Q: This target, a rhodanese-related sulfurtransferase from Bacillales, has a tryptophan in a helix, just four residues from the end of the chain shown. How does the starting antibody deal with it?
Target: MDILNWLEHWFHNNCNGDWEHCHGIRIGTLDNPGWCVEISLFETYLEDSPFRNVKIERSNDDWIHCTAEDNVFKGYGGVKNLEEILNIFRKWASG
Starting antibody, HC then LC: VH: EVQLVESGGGLVQPGRSLRLSCTTSGFKFNYRQLSWFRQAPGKGLEWVGFIEPEVVGATAEYAAFVKGRFTISRDDSRSIAYLQMTSLKPEDTAVYYCSRYNYGEEPKSYWGQGTLVTVSS VL: DILMTQTPLSLSVTPGQPASISCKSSQSLVNLAAIIDLYWYLQKPGQSPQLLIYEVSNRASGVPERFSGSGSGTDFTLKIRRVEAEDVGVYYCMQDDLLPKTFGQGTKVEIK

In silico complex, binder last:
Amino acid sequence: MDILNWLEHWFHNNCNGDWEHCHGIRIGTLDNPGWCVEISLFETYLEDSPFRNVKIERSNDDWIHCTAEDNVFKGYGGVKNLEEILNIFRKWASG
Amino acid sequence: EVQLVESGGGLVQPGRSLRLSCTTSGFKFNYRQLSWFRQAPGKGLEWVGFIEPEVVGATAEYAAFVKGRFTISRDDSRSIAYLQMTSLKPEDTAVYYCSRYNYGEEPKSYWGQGTLVTVSS
Amino acid sequence: DILMTQTPLSLSVTPGQPASISCKSSQSLVNLAAIIDLYWYLQKPGQSPQLLIYEVSNRASGVPERFSGSGSGTDFTLKIRRVEAEDVGVYYCMQDDLLPKTFGQGTKVEIK
Repeated sequence: MDILNWLEHWFHNNCNGDWEHCHGIRIGTLDNPGWCVEISLFETYLEDSPFRNVKIERSNDDWIHCTAEDNVFKGYGGVKNLEEILNIFRKWASG
Repeated sequence: EVQLVESGGGLVQPGRSLRLSCTTSGFKFNYRQLSWFRQAPGKGLEWVGFIEPEVVGATAEYAAFVKGRFTISRDDSRSIAYLQMTSLKPEDTAVYYCSRYNYGEEPKSYWGQGTLVTVSS
Repeated sequence: DILMTQTPLSLSVTPGQPASISCKSSQSLVNLAAIIDLYWYLQKPGQSPQLLIYEVSNRASGVPERFSGSGSGTDFTLKIRRVEAEDVGVYYCMQDDLLPKTFGQGTKVEIK
């Protein structure tokens, strides 16, 4: 399953008429430039689950920082790192 | 304590079918991926496939050599994964393992003890 | 599929001496994923595989410090600084960067 289809299924299975209104998923851009991914873990099976922080710095344009503090997955990265951020979440969420 | 126990192996003739079970305990199976591996006698390890948790559609992926013949499924209410094998060939003879890899803060791999499938006339 | 090639396939080591196992992938691992999904497993005689090294160089919980992993691109190495009798078995590298997951052929380590 490709990463976007996986994320759509994950999102849909967490929709209950309230979660997607109050929490949900945000994907945006950074001024650096780069990507910002924020996924609320509240009221999901991932709530309070341990996450191993990721910090990878390969170059100014190729870097990834991921945490899961305060029940929000936060993935930040360079311009080409969006798919990598999403795969880090997928591996943790399904693994 | 995480435990994985395979069952259902045995001797079967070519062209027949067999269903293996992986009984799991000690973790929230319904939210987690489960993998099947095999090892032919005296040979190395091969990945057979895995199944995703129900929260993402319970879809499965397979190695090419078993695609179309093997089906991985799950019963989350009983915490059991299945490997349905059809059109069995002598080269499918192997010890079959189920396995889980925990990507958490302290990554760890869990394997059952395996179940032997022998495909022979 | 990514082919994983291990060398040597068999290794006979005097206790207390070092051992080194090479694993080469047919294509570079991990340029689209955050972490290099290269693993080392040990299968002791009569046992199921056990994880030694995850993500190239990290020792799994309970694995002695004499084990270390390294590498990048297509070339990866497992080293045992001082081989002990309990280290006998077959060592496998495995990649999970692209499906299908694939293993090296295995390296049998024996004490001479």

A: That residue is target Trp92, and the antibody mostly grips its backbone. The side chain of HC Arg32, in CDR-H1, hydrogen-bonds to the backbone of target Trp92 and Gly95. Around it, HC Glu52 pairs with target Arg90, HC Val56 rests on target Trp6 and Trp10, and LC Asp37 pairs with target Lys91. Numbering simply counts along each chain. No binding measurements support any of this: the structures and the rankings are all computed.

Q: Take HC Tyr101 to Met in CDR-H3 with LC Ala34 to Leu in CDR-L1. Tyr101 only grazes target Gly95; Ala34 lies against target Ile88, and its backbone hydrogen-bonds to target Glu84. Is the complex more or less stable with both swaps?

A: More stable, by prediction, so both are carried forward. Leu34 now reaches target Ile56, Arg58, Asp62, Trp63 and Ile64 and keeps the backbone bond to Glu84. Met101 still only grazes Gly95. A larger nonpolar side chain probably suits the greasy part of this patch, though the pair is not separated here.

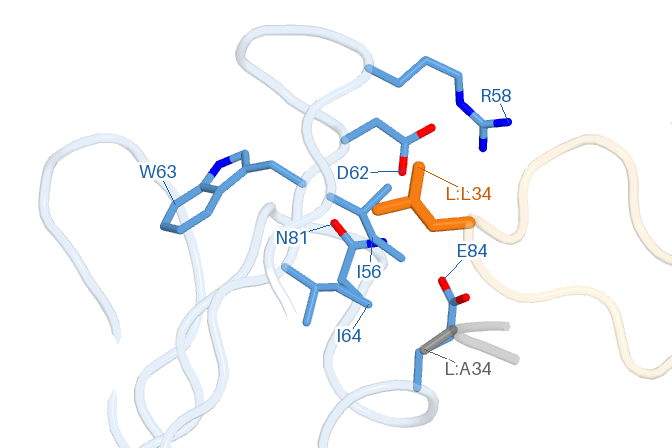
LC Ala34 (gray) to Leu (orange), with target Ile56, Arg58, Asp62, Trp63, Ile64, Asn81 and Glu84 in blue. Dashes in these pictures mark polar contacts in a single prediction; the description keeps to bonds found in a majority of the models.

Q: Next, HC Asn102 to Ser in CDR-H3 and LC Ala33 to Ser in CDR-L1. Asn102 has slight contact with target Gly95; Ala33 touches target Glu84 and hydrogen-bonds through its backbone to target Arg58. How should this variant rank against the best design so far?

A: Above it, according to the predictions, and both swaps stay. Yet the new serines make only light contact themselves. The gains are nearby: HC Tyr103 settles on target Gly95, HC Gly104 forms a backbone-to-backbone bond with target Arg52, and LC Glu55 pairs with Arg52 instead of Lys91. The contacts don't show which swap matters.

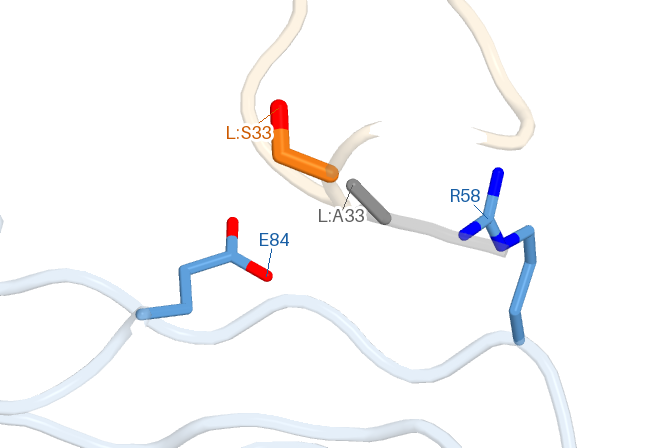
LC Ala33 to Ser, with target Arg58 and Glu84.

Q: Now HC Glu105 to Leu in CDR-H3 and LC Leu34 to Met. Glu105 sits against target Pro50; Leu34 covers the patch from Ile56 to Ile64 and touches Glu84. Would this count as an affinity-maturing change?

A: No, it is predicted to erode affinity, so neither swap is kept. Both new residues hold the same listed contacts as the old ones, so the contacts don't explain the drop. Nor can it be assigned to one swap from this variant alone.

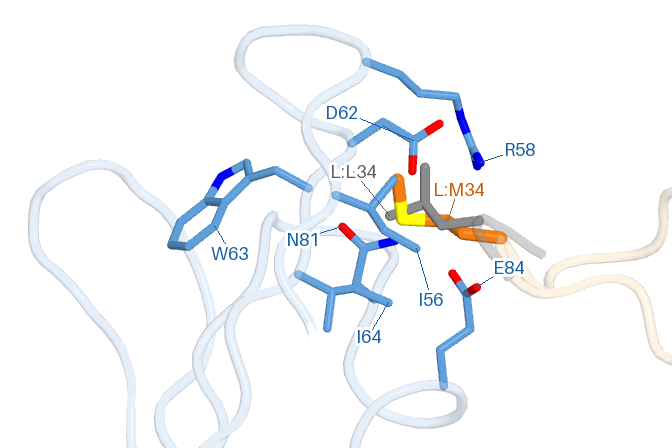
LC Leu34 to Met in the paired variant, with target Ile56, Arg58, Asp62, Trp63, Ile64, Asn81 and Glu84.

Q: What about HC Tyr31 to His in CDR-H1 with LC Leu34 to Arg? Tyr31 rests on target Tyr45, and Leu34 fills the same largely nonpolar patch as before. Does the pair impair binding?

A: Yes, severely, in the predictions, and the best design so far stands. His31 still meets Tyr45. Arg34 pairs with target Asp62 but sits near the like charge of target Arg58 and gives up Ile56, Trp63 and Ile64. A charged side chain is probably a poor trade for that nonpolar contact, although the histidine may contribute.

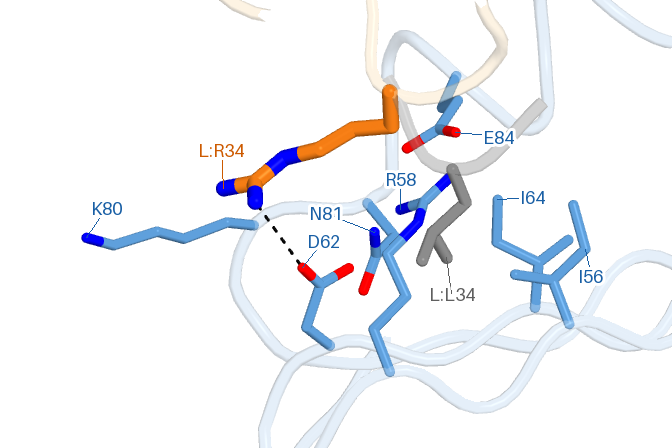
LC Leu34 to Arg, with target Ile56, Arg58, Asp62, Ile64, Lys80, Asn81 and Glu84.

Q: Consider HC Glu52 to Gln in CDR-H2 and LC Ile35 to Met in CDR-L1. Glu52 forms a salt bridge with target Arg90. Ile35 nestles against target Val54, Ile56, Ile64 and Ile88, with a backbone bond to Glu84. Is this variant a stronger binder?

A: No, it is predicted to be much weaker, and it is dropped. Gln52 has no charge to pair with Arg90 and merely brushes target Met1 and Trp6. Met35 keeps the backbone bond but touches only Glu84. Either loss could plausibly hurt; the pair leaves their shares unknown.

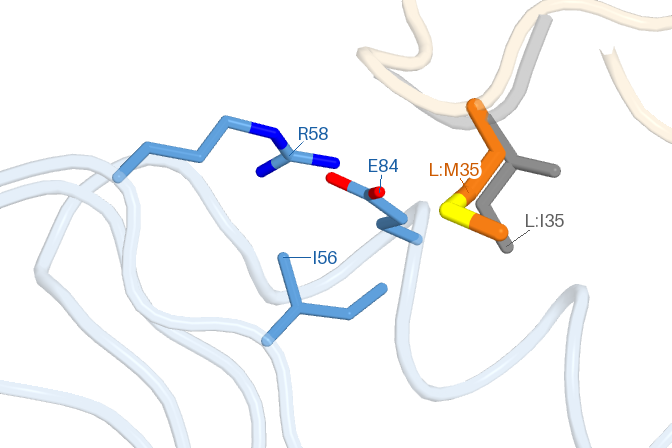
LC Ile35 to Met, with target Ile56, Arg58 and Glu84.

Q: A single swap: LC Glu55 to Trp in CDR-L2. Glu55 forms a salt bridge with target Arg52. Is the change likely to strengthen binding?

A: No, it probably weakens it, and by a wide margin in the predictions. Glu55 stays. Trp55 makes only faint contact with Arg52, even though neighboring LC Tyr54 gains a hydrogen bond there. The likely cost is the negative charge, which an aromatic ring cannot replace.

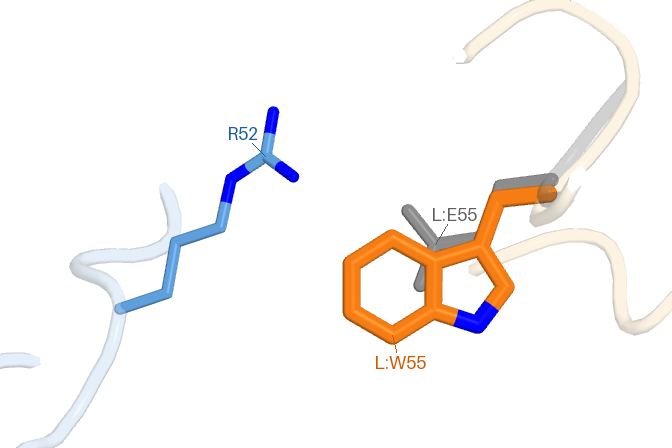
LC Glu55 to Trp, with target Arg52.

Q: HC Arg32 to Tyr comes with LC Tyr54 to Glu, a framework position. Arg32 hydrogen-bonds to the backbone of target Trp92, Ala93 and Gly95; Tyr54 lightly touches target Arg52. Is the complex more or less stable?

A: Far less stable, as predicted, so both original residues remain. The model cannot place this variant reliably, so there are no new contacts to interpret. Losing arginine's hydrogen bonds to the target's tail is a plausible factor, but the swap at Tyr54 clouds the picture.

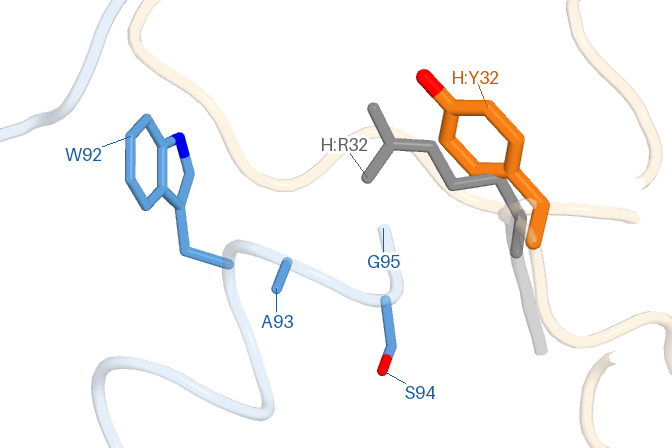
HC Arg32 to Tyr, with target Trp92, Ala93, Ser94 and Gly95.

Q: HC Ser102 to Asn restores the starting residue, and LC Leu32 to Ile in CDR-L1 joins it. Ser102 grazes target Gly95; Leu32 has no steady contact with the target. Where should this variant rank?

A: Below the best design so far, the predictions say, and it is not adopted. Asn102 still grazes Gly95, and Ile32 still touches nothing steadily. Nearby, HC Tyr103 leaves Gly95, HC Gly104 loses its bond with target Arg52, and LC Glu55 turns from Arg52 to Lys91. The pair doesn't show which swap is responsible.

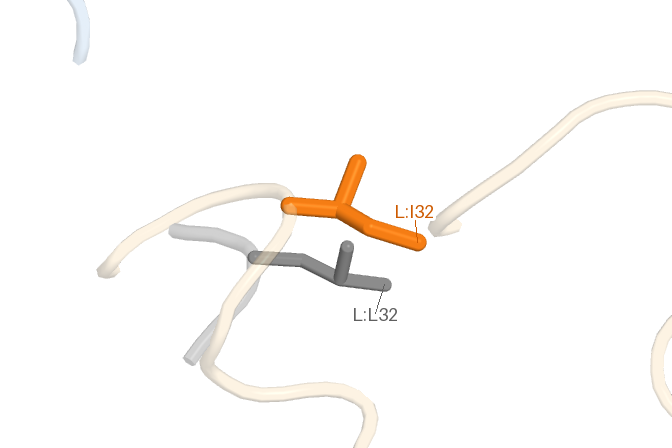
LC Leu32 to Ile, with no target residue close enough to be drawn.

Q: HC Arg32 to Ile now stands alone. The arginine makes those hydrogen bonds to the backbone of Trp92, Ala93 and Gly95. Would this be an affinity-maturing swap?

A: No, it is expected to erode affinity, and Arg32 is retained. Ile32 lies against Gly95, but its nonpolar side chain cannot hydrogen-bond to the tail, which is the likely reason. HC Pro53 also loses its contact with target Ser94, and HC Tyr103 its contact with Gly95.

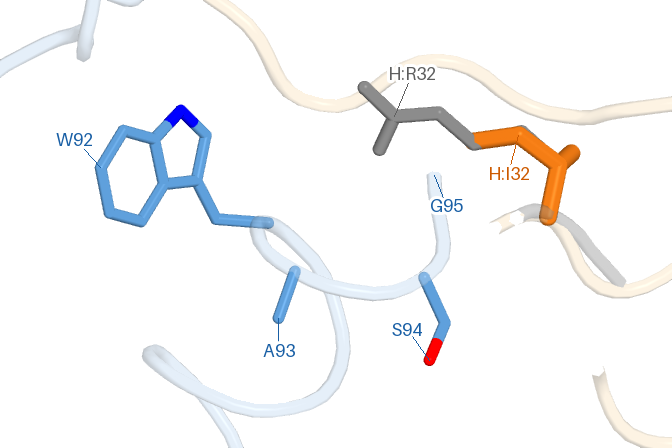
HC Arg32 to Ile, with target Trp92, Ala93, Ser94 and Gly95.

Q: HC Ser102 to Asn returns, this time without a partner. Ser102's own contact with Gly95 is slight. Does the swap impair binding?

A: Yes, binding is predicted to be impaired, and Ser102 stays. Asn102 touches Gly95 as lightly as serine does, while Tyr103 and Gly104 again lose their contacts with Gly95 and Arg52. So asparagine is enough to cause a loss here without any change at LC Leu32. Its own contacts don't say why.

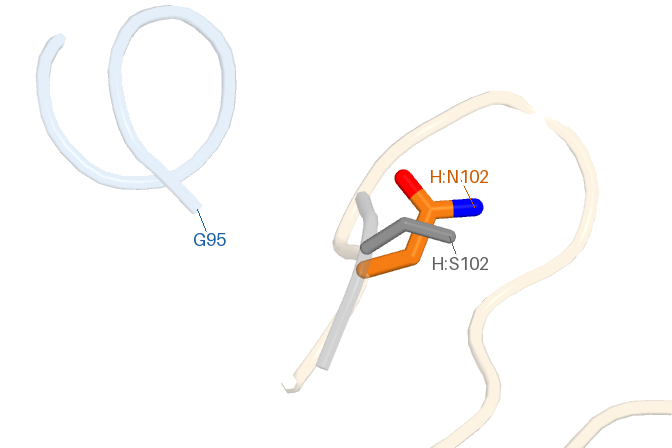
HC Ser102 to Asn, with target Gly95.

Q: On the light chain, Ile35 to Arg is paired with Glu55 to Tyr. Ile35 sits among target Val54, Ile56, Ile64 and Ile88 and bonds to Glu84 through its backbone; Glu55 pairs with target Arg52. Is this a stronger binder?

A: No, much weaker in the predictions, so neither swap advances. Arg35 only skims Val54, Ile88 and Lys91 and loses the bond to Glu84. Tyr55 does lie against Arg52, but without a charge to pair with it. Placing a positive charge in a nonpolar pocket is probably costly, though the two effects remain entangled.

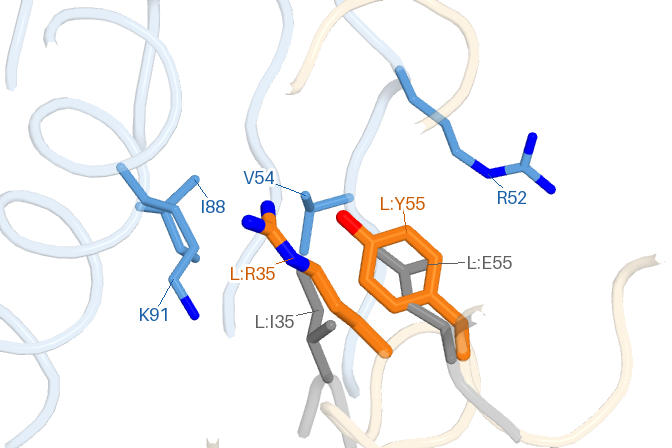
LC Ile35 to Arg and LC Glu55 to Tyr, with target Arg52, Val54, Ile88 and Lys91.

Q: Try HC Tyr103 to Asp in CDR-H3 with LC Ser33 to Asn. Tyr103 rests on target Lys91 and Gly95; Ser33 has light contact with target Arg58 and Glu84. Are these swaps likely to strengthen binding?

A: No, they probably weaken it greatly, and the best design so far is unchanged. Asp103 gains a salt bridge with Arg52 and still touches Lys91, but not Gly95. Asn33 gains a backbone bond to Arg58. Those gains sit oddly with the poor ranking; losing tyrosine's broad aromatic surface may matter, but that is unproven.

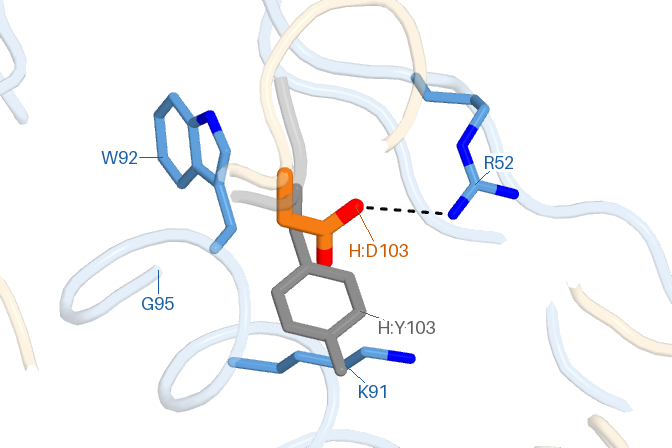
HC Tyr103 to Asp, with target Arg52, Lys91, Trp92 and Gly95.

Q: HC Met101 to Gly is combined with LC Ser33 to Ile. Both old residues make only light contact, Met101 with Gly95 and Ser33 with Arg58 and Glu84. Is the complex more or less stable?

A: Far less stable, on the computed ranking, and both swaps are set aside. The model finds no dependable placement for this variant, so its contacts cannot explain the loss or divide it between the two.

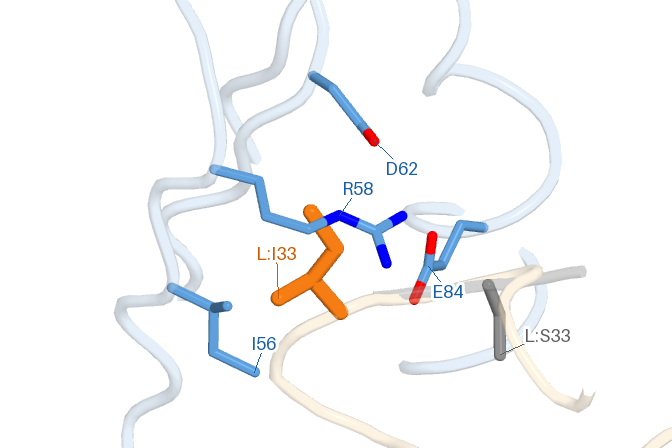
LC Ser33 to Ile, with target Ile56, Arg58, Asp62 and Glu84.

Q: LC Leu34 to Met is now tested by itself. Leucine covers Ile56, Arg58, Asp62, Trp63, Ile64 and Glu84. How does the variant rank?

A: About level with the best design so far, by prediction, so leucine simply stays. Met34 keeps every one of those contacts, as might be expected of another sizable nonpolar side chain. This also casts light on the earlier pair: its loss more likely comes from HC Glu105 to Leu, or from the combination, than from methionine alone.

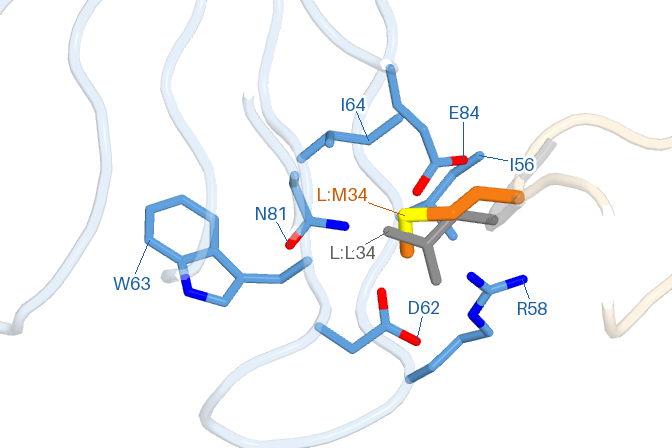
LC Leu34 to Met as a single swap, with target Ile56, Arg58, Asp62, Trp63, Ile64, Asn81 and Glu84.

Q: HC Pro107 to Lys in CDR-H3 is joined by LC Leu34 to Val. Pro107 lightly touches target Arg52, and Leu34 spans its usual patch. Would this mature affinity?

A: No, the predictions have it eroding affinity badly, and neither swap is kept. Lys107 brings a positive charge close to Arg52. Val34, being smaller, retains Arg58 and Glu84 but misses Ile56, Asp62, Trp63 and Ile64. Both changes look unfavorable, and their shares can't be told apart.

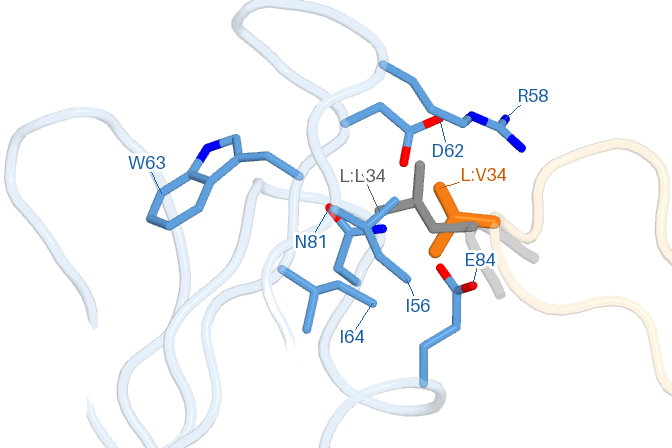
LC Leu34 to Val, with target Ile56, Arg58, Asp62, Trp63, Ile64, Asn81 and Glu84.

Q: HC Pro53 to Tyr is a lone swap in CDR-H2. Pro53 sits against target Ser94. Does it impair binding?

A: Yes, strongly, in the predictions, so Pro53 remains. No trustworthy placement emerges for the variant, which leaves the contacts silent. Tyrosine is much bulkier than proline, and there may be no room for it.

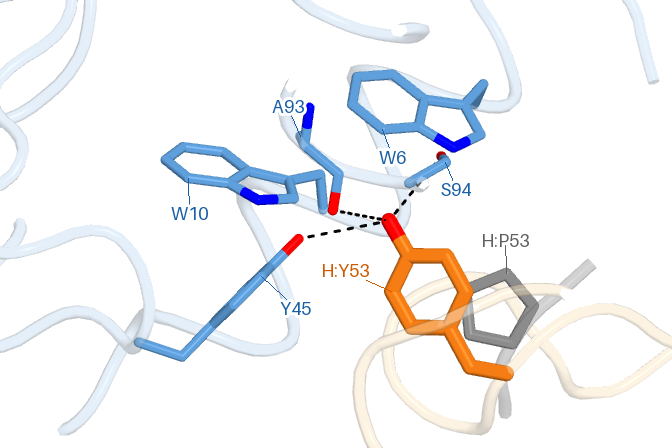
HC Pro53 to Tyr, with target Trp6, Trp10, Tyr45, Ala93 and Ser94.

Q: Two places along the same loop, HC Val55 to Met. Val55 touches target Asn13. Is this variant a stronger binder than the best design so far?

A: Yes, it is predicted to be stronger, and Met55 is carried forward. It keeps Asn13 and adds target Trp10 and Tyr45. The longer, nonpolar side chain probably gains by reaching those two aromatic residues.

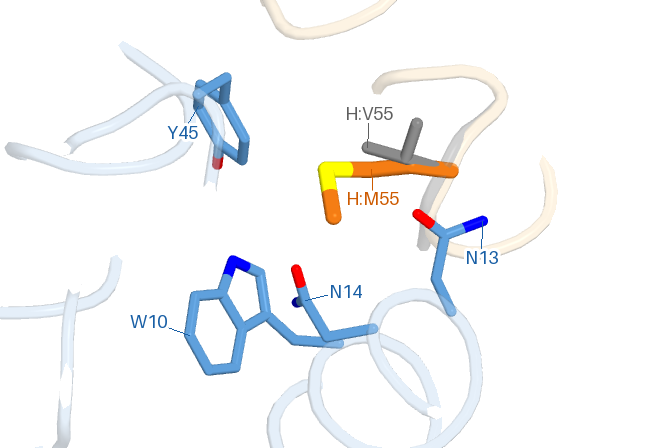
HC Val55 to Met, with target Trp10, Asn13, Asn14 and Tyr45.

Q: Which design finishes on top, and how far is it from the start?

A: The variant with HC Met55 is the overall best, and it is predicted to bind far better than the starting antibody. It carries five swaps: HC Val55 to Met, Tyr101 to Met and Asn102 to Ser, and LC Ala33 to Ser and Ala34 to Leu.
Final antibody, HC then LC: VH: EVQLVESGGGLVQPGRSLRLSCTTSGFKFNYRQLSWFRQAPGKGLEWVGFIEPEMVGATAEYAAFVKGRFTISRDDSRSIAYLQMTSLKPEDTAVYYCSRMSYGEEPKSYWGQGTLVTVSS VL: DILMTQTPLSLSVTPGQPASISCKSSQSLVNLSLIIDLYWYLQKPGQSPQLLIYEVSNRASGVPERFSGSGSGTDFTLKIRRVEAEDVGVYYCMQDDLLPKTFGQGTKVEIK

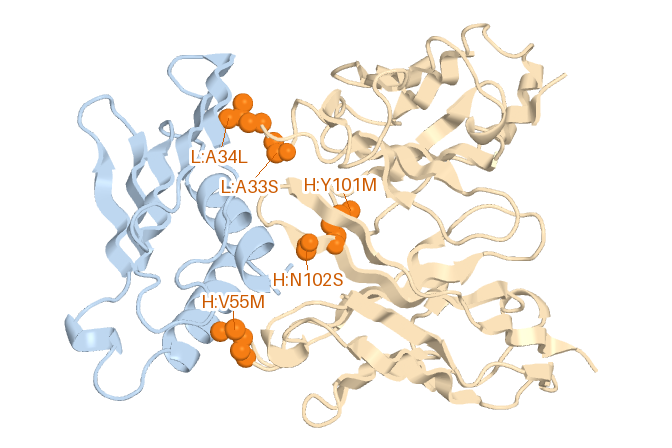
The whole final complex, target pale blue and binder pale orange, with the side chains that differ from the start as orange spheres.

Q: So what does this target want from a binder?

A: The predictions favor matching each patch with its own chemistry. At the nonpolar patch around target Ile56, Trp63 and Ile64, LC position 34 favors a sizable nonpolar side chain: leucine and methionine rank level, while arginine and the smaller valine fare badly in paired variants. LC Ile35 beside it also seems worth keeping, though both swaps there came with others. HC position 55 favors methionine, which reaches Trp10 and Tyr45.

At the target's tail, HC Arg32 is best kept for its hydrogen bonds to the backbone, and HC Pro53 should not become tyrosine. HC position 102 favors serine over asparagine, for reasons the contacts leave open. HC Tyr103 looks valuable, but its one swap was paired.

Near target Arg52, LC position 55 favors the acidic glutamate: tryptophan alone fails, and tyrosine fails in company. A positive charge at HC position 107 is best avoided, with the caution that lysine was tried only in a pair. HC Glu52, facing Arg90, likewise seems to want its negative charge, and HC Glu105 is safer left alone. HC Val56, HC Arg100 and LC Asp37 also make contacts in the final model, but no swap tests them.